The target is the uncharacterized Escherichia coli protein YbcV, or possibly one domain of it: MAQVAIFKEIFDQVRKDLNCELFYSELKRHNVSHYIYYLATDNIHIVLENDNTVLIKGLKKVVNVKFSRNTHLIETSYDRLKSREITFQQYRENLAKAGVFRWITNIHEHKRYYYTFDNSLLFTESIQNTTQIFPR

The starting design is a minibinder of 88 residues: MSLVEKAKEKLENGQQFVFEEDGTLFYLVRRENSLRVAVPEPGPLNNKLYKVPFKDLEELKEIVEDLIETVEEEGVEEALKKLEEASQ

Predicted starting complex, target first:
């Protein structure tokens, strides 16, 4: 419970400040190796360096994930999210239509990997030292 | 509605159904002739994937009911064993 609250606060703070570098440094300080975002449920599994896990239950409506491999839709939606042409909810919906089941953010690599339901890699994002909309 | 009835309704309509027990997420998706189940694993990067065949919607509903009741009554580990045995 206390650990869940700590991570909820870290995720909430980055949304208020839009400071991705502070967000990742806080996750590193709390020994986070990577986290897994599930598009259907908005759930987050945080995986620590010692392989212990923390589940943060999502608050957004469930979306259907298609059996698809539409990398073009992923790439265009990513660009539109960065340019703020679409909301995060619209991004979630587009990625679900495109076949993205989950993404995995590797904290040390500064990379995010996007996977289908059957674990095929669809897209890799390099997370730069810029303000990014975070998925909460 | 019960968890079983919600699952049956969603899957009949071609929608996915998701539920959780003891921190284990079960993602259920109907394909034409099989129930597909994904169980995410937080350690490894891979989901556990199961493909359970069925002949018609009545059999699908029976499979879904048995799975959810097993999770609720016997726990996640027994449900995963049954999925492994039923999967192709």

The site on the target spans several strands and neighbouring loops. It offers aromatic side chains (Y38, F67, F101, F117), aliphatic ones (I36, V47, L55, V62, V65), polar groups (H34, T41, N43, H45, N64, N119) and charges (K57, R102, D118). Every structure and binding outcome described here comes from computation, not experiment. Each round mutates the reference, the best design so far, and is compared with it. The first reference is the starting design, which has no reliably predicted position on the target.

Round 1 combines A38->M, N46->S and L49->F, and the predicted effect is negative. Two strand side chains grow and a loop side chain shrinks, but neither design docks convincingly, so contacts cannot explain the result.

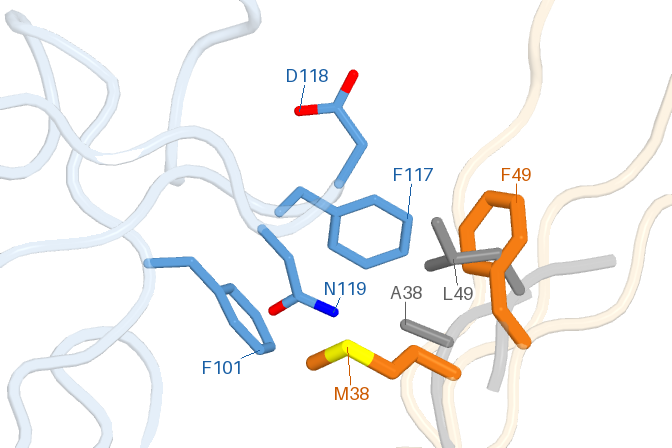
A38->M and L49->F near target F101, F117 and D118, with old side chains in gray, new ones in orange and target residues in blue. Dashes in these pictures mark polar contacts in a single prediction; the discussion ignores those that don't recur across predictions.

In round 2, P42->E, N46->S and N47->Q give a poorer predicted binder. Removing proline may loosen a binder loop, although the placement remains too uncertain to interpret.

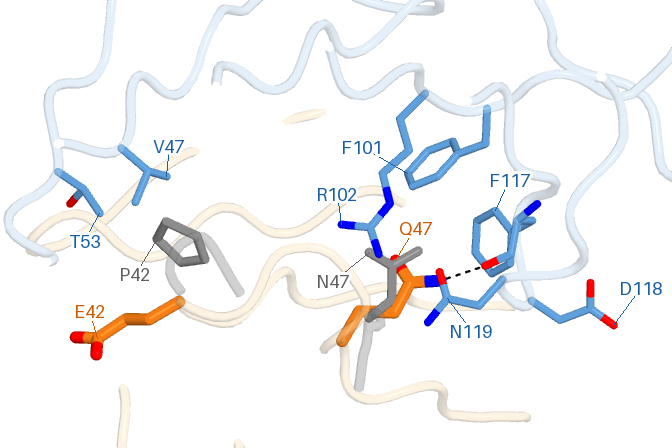
N47->Q and P42->E, with target V47, T53, R102 and N119.

Round 3 tests G23->E alone, which is predicted to be tolerated, and the reference stays. The new loop glutamate only grazes target H45.

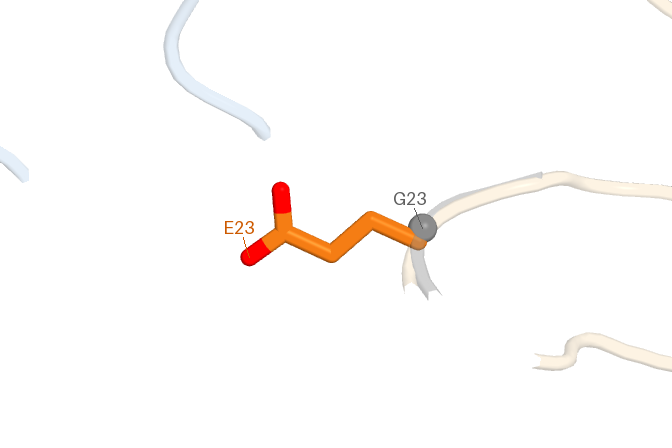
G23->E, with no target residue near enough to be drawn.

With Y27->I and N46->L in round 4, computed binding goes down. Both replace hydrogen-bonding side chains with aliphatic ones, and no dependable complex emerges to suggest a cause.

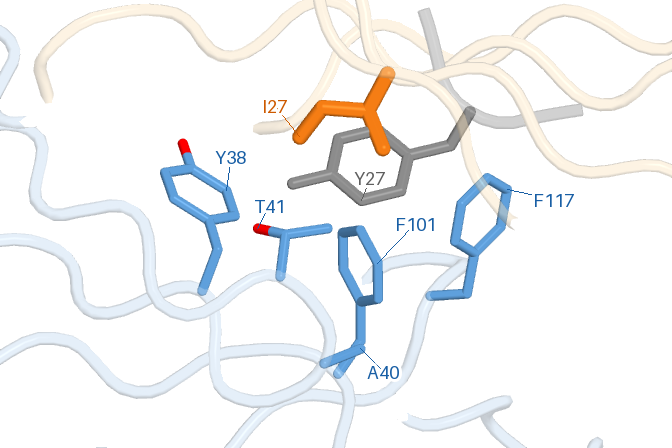
Y27->I beside target Y38, T41, F101 and F117.

Round 5 introduces Q15->S, V29->Y and L49->K, a set predicted to be damaging. The binder again lacks a defined position, leaving the decline unexplained.

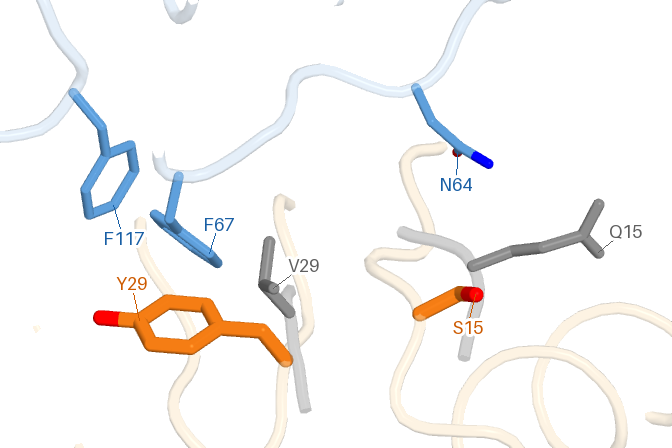
V29->Y and Q15->S, with target N64, F67 and F117.

Round 6 brings V29->S, N46->Y and N47->M, and computed binding goes up sharply. An interface can now be read. Binder S29 rests against target F117, while the loop residue Y46 hydrogen-bonds to target H34 and lies against H34, I36 and V47. Binder M47 meets target F101 and R102, with a backbone hydrogen bond to N119. The larger side chains may bury more surface, or the smaller one may permit a closer approach, but their effects are not separated. All three are carried forward.

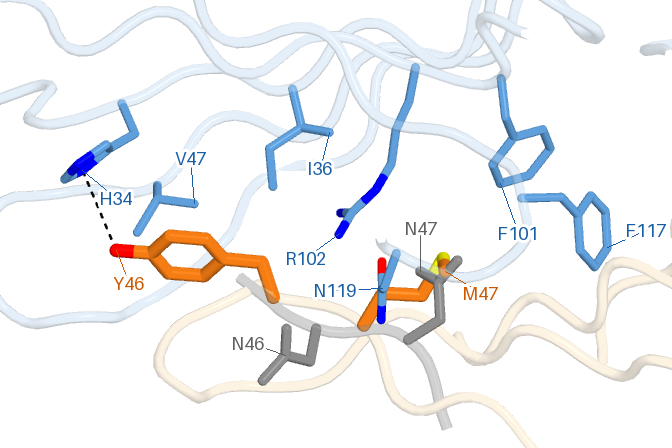
N47->M and N46->Y among target H34, I36, V47, F101 and R102.

In round 7, Q16->I and G23->E are predicted to be strongly advantageous. Binder Q16 hydrogen-bonds to the backbone of target V65; isoleucine gives up that bond, keeps contact with target V65 and F117, and reaches F101. A branched hydrocarbon plausibly suits this nonpolar patch, and since binder position 23 makes no persistent contact before or after, I16 is the likelier contributor. Both mutations enter the reference.

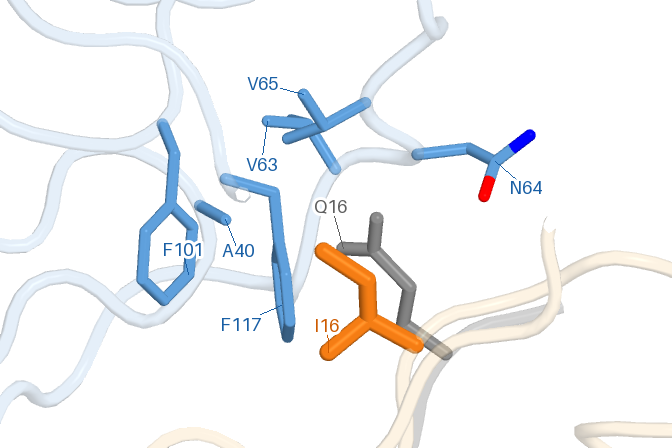
Q16->I beside target N64, V65, F101 and F117.

Round 8 makes S29->A, R31->K and M47->T, with a slightly positive predicted effect. Binder A29 still touches target F67 and F117, and K31 preserves both the contact with target F67 and the salt bridge to D118. The clearest change is at binder position 47, where methionine's packing against target R102 gives way to threonine's hydrogen bonds with Y38 and R102. This polar match may account for the small gain, and all three mutations are kept.

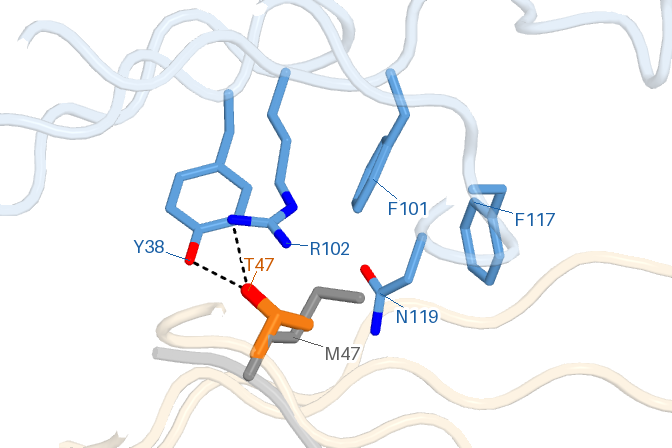
M47->T, with target Y38, R102 and N119.

Round 9 pairs I16->Q with E20->M and yields a much poorer predicted binder. Glutamine touches target V65 but loses the isoleucine's contacts with F101 and F117. Methionine lies against target L55 and K57 but cannot replace the glutamate's salt bridge to K57. Either loss could matter, and the first agrees with round 7.

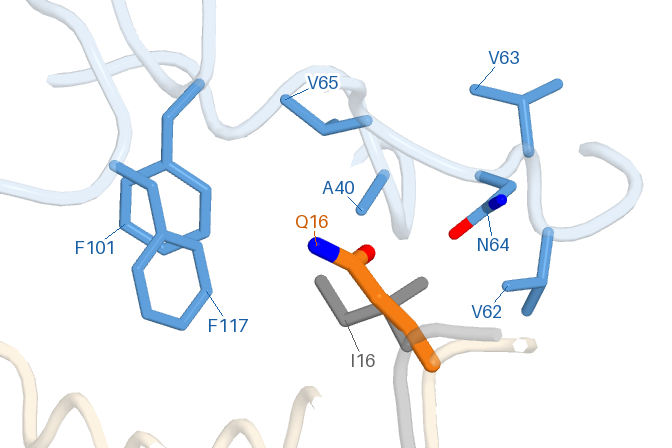
I16->Q near target N64, V65, F101 and F117.

After V18->S and L49->K in round 10, computed binding goes down steeply. Serine scarcely reaches target T41, against which the valine sits. Lysine gains a hydrogen bond to the backbone of target D118 but abandons the leucine's contact with F117. Lost nonpolar packing on the binder's strands is a reasonable explanation, though it cannot be assigned to either mutation.

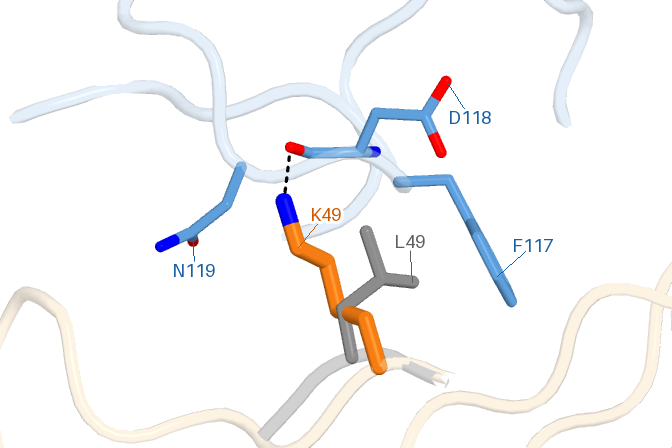
L49->K beside target F117, D118 and N119.

The mutations of round 11, Y27->F, K31->Y and P40->V, are predicted to be severely damaging. Phenylalanine keeps the target's Y38, F101 and F117 as neighbours but, lacking the hydroxyl, loses the hydrogen bond to N43, along with the contact with T41. Binder Y31 still touches target F67 but forms no salt bridge to D118, and position 40 shifts from target H45 to Y38. The missing polar interactions are plausible causes.

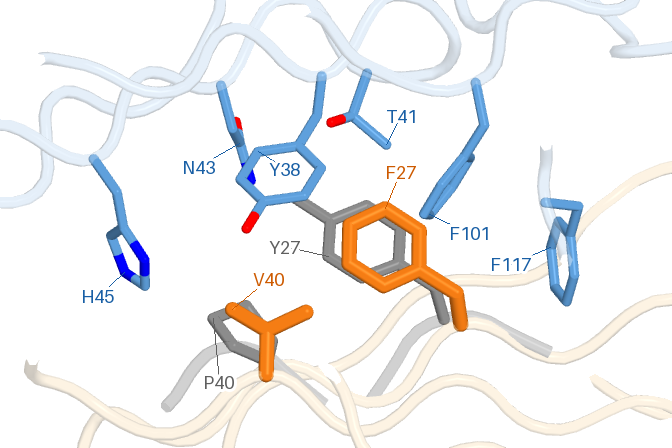
Y27->F and P40->V, with target Y38, T41, N43 and H45.

Round 12 changes only L25->F, producing a better predicted binder. Leucine contacts target H45 and L55, whereas the ring lies against N43 and K57, where its broad face may suit the lysine's hydrocarbon stem. The surroundings also adjust: binder I16, E23 and Y27 gain contact with target N64, L55 and A40 respectively, while I16 leaves target F101 and Y27 loses its bond to target N43. The benefit belongs to this mutation but may be partly indirect. F25 joins the reference.

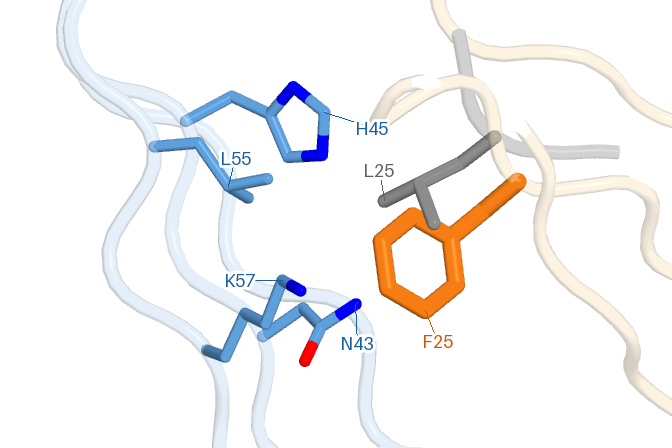
L25->F among target N43, H45, L55 and K57.

For E23->G, Y27->H and Y46->S in round 13, the predicted effect is negative. Glycine all but loses target L55. Histidine retains target F101 and F117 but not Y38, A40 or T41, the tyrosine's current hydrogen-bond partner. Serine keeps target I36 and bonds to R102, while giving up H34, V47 and I104. The smaller side chains appear to cover the site less completely.

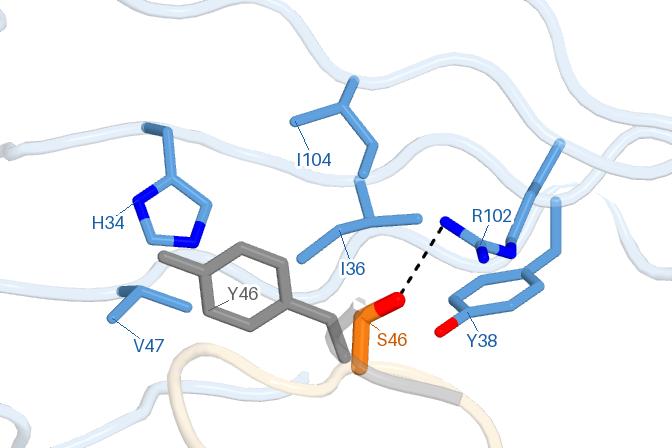
Y46->S, with target H34, I36, V47, R102 and I104.

Round 14 applies E23->G, A29->V and Y46->N, which are predicted to be tolerated, so the reference is unchanged. Glycine again only brushes target L55, and valine meets target F67 and F117 as alanine does. Asparagine packs less widely than tyrosine but preserves the hydrogen bond to target H34 and the contact with I36. A ring at binder position 46 therefore seems dispensable here, suggesting that round 13 suffers from Y27->H or from losing the bond to target H34.

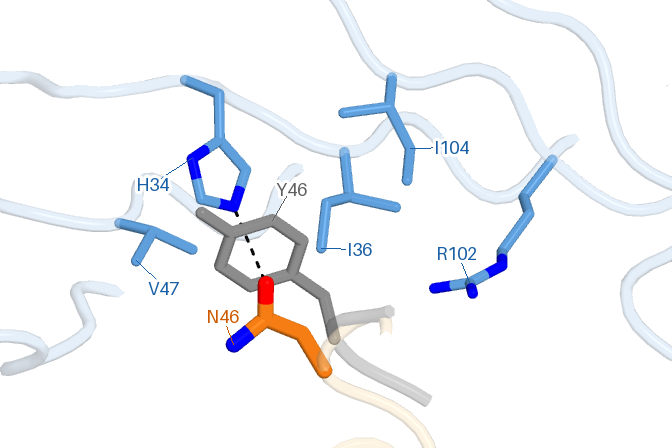
Y46->N near target H34, I36, V47 and I104.

In round 15, Y27->E alone sends computed binding far down. Of the tyrosine's target partners, Y38, A40, T41, F101 and F117, glutamate keeps only F101, and binder K31 also loses its salt bridge to target D118. Removing a ring and placing a charge in a largely aromatic environment are both likely to be costly.

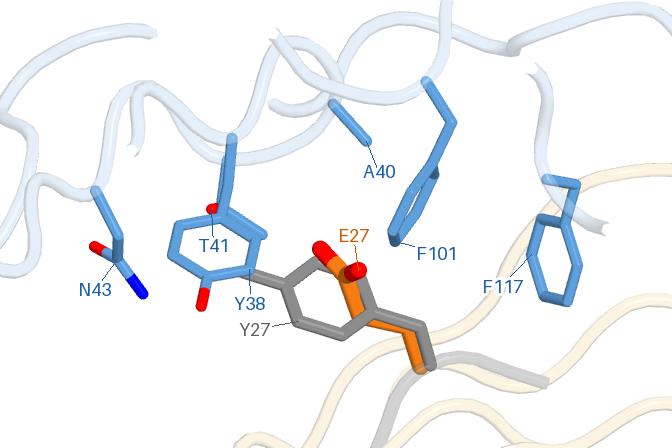
Y27->E among target Y38, A40, T41, F101 and F117.

Round 16 combines E20->T, R36->Y and P40->A, and the result is a poorer predicted binder. Threonine has no lasting contact in place of the salt bridge to target K57. Tyrosine maintains the arginine's packing against target F67 and F117 but touches D118 without pairing with its charge. Alanine keeps target Y38 and loses H45. As binder K31 also loses its bridge to target D118, weaker charge complementarity is a likely reason.

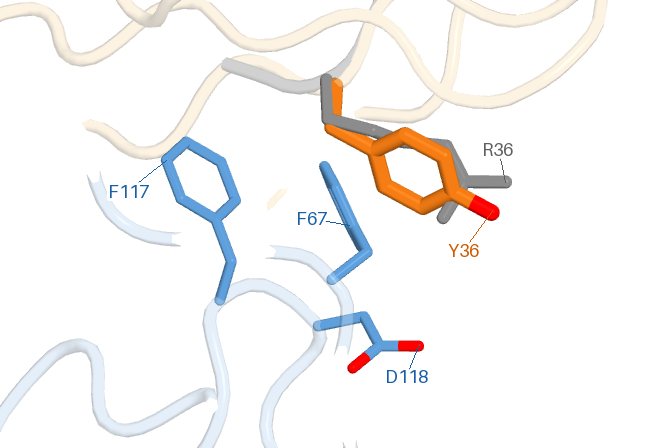
R36->Y beside target F67, F117 and D118.

Round 17 tests Y27->L, and the predicted effect is strongly negative. Leucine still touches target Y38, T41 and F101 but loses A40, F117 and the hydrogen bond to T41; the bridge from binder E20 to target K57 also disappears. Hydrophobicity alone thus seems insufficient, and the charge in round 15 is probably only part of the explanation there.

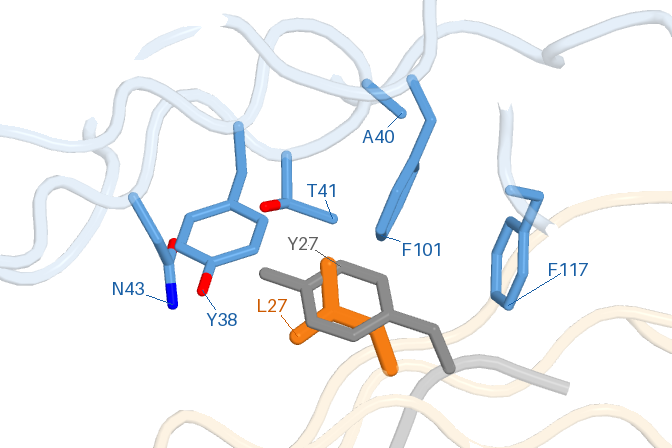
Y27->L, with target Y38, A40, T41, F101 and F117.

The best design overall is the reference from round 12, a far better predicted binder than the start. It carries Q16->I, G23->E, L25->F, V29->A, R31->K, N46->Y and N47->T: MSLVEKAKEKLENGQIFVFEEDETFFYLARKENSLRVAVPEPGPLYTKLYKVPFKDLEELKEIVEDLIETVEEEGVEEALKKLEEASQ

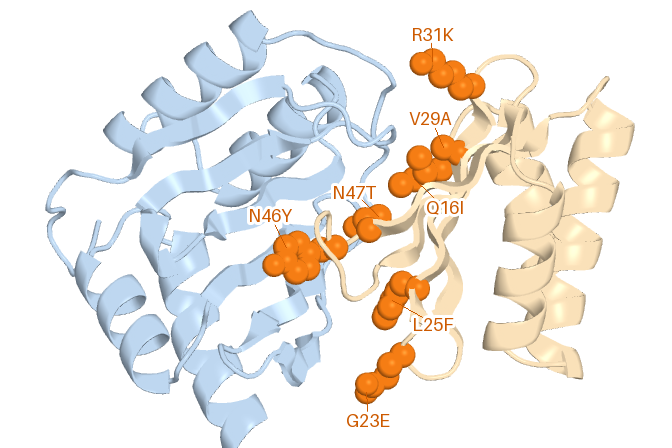
The whole final complex, with the target in pale blue, the binder in pale orange and side chains that differ from the start as orange spheres.

Against this target, the predictions favor a binder whose strands cover the target's Y38, F67, F101 and F117. The best-supported preference is tyrosine at binder position 27, which offers both a ring for packing and a hydroxyl for hydrogen bonding, followed by phenylalanine over leucine at 25. Evidence from combined mutations points to nonpolar side chains at binder positions 16, 18 and 49, a small residue at 29, threonine at 47, and tyrosine or asparagine at 46 to bond with target H34. Around this core, the predictions favor complementary charges, with binder E20 facing target K57 and basic residues at binder positions 31 and 36 facing target D118. They argue against glutamate or leucine at position 27 and, less certainly, against making positions 16, 18 or 49 polar or trading the salt bridges for neutral packing.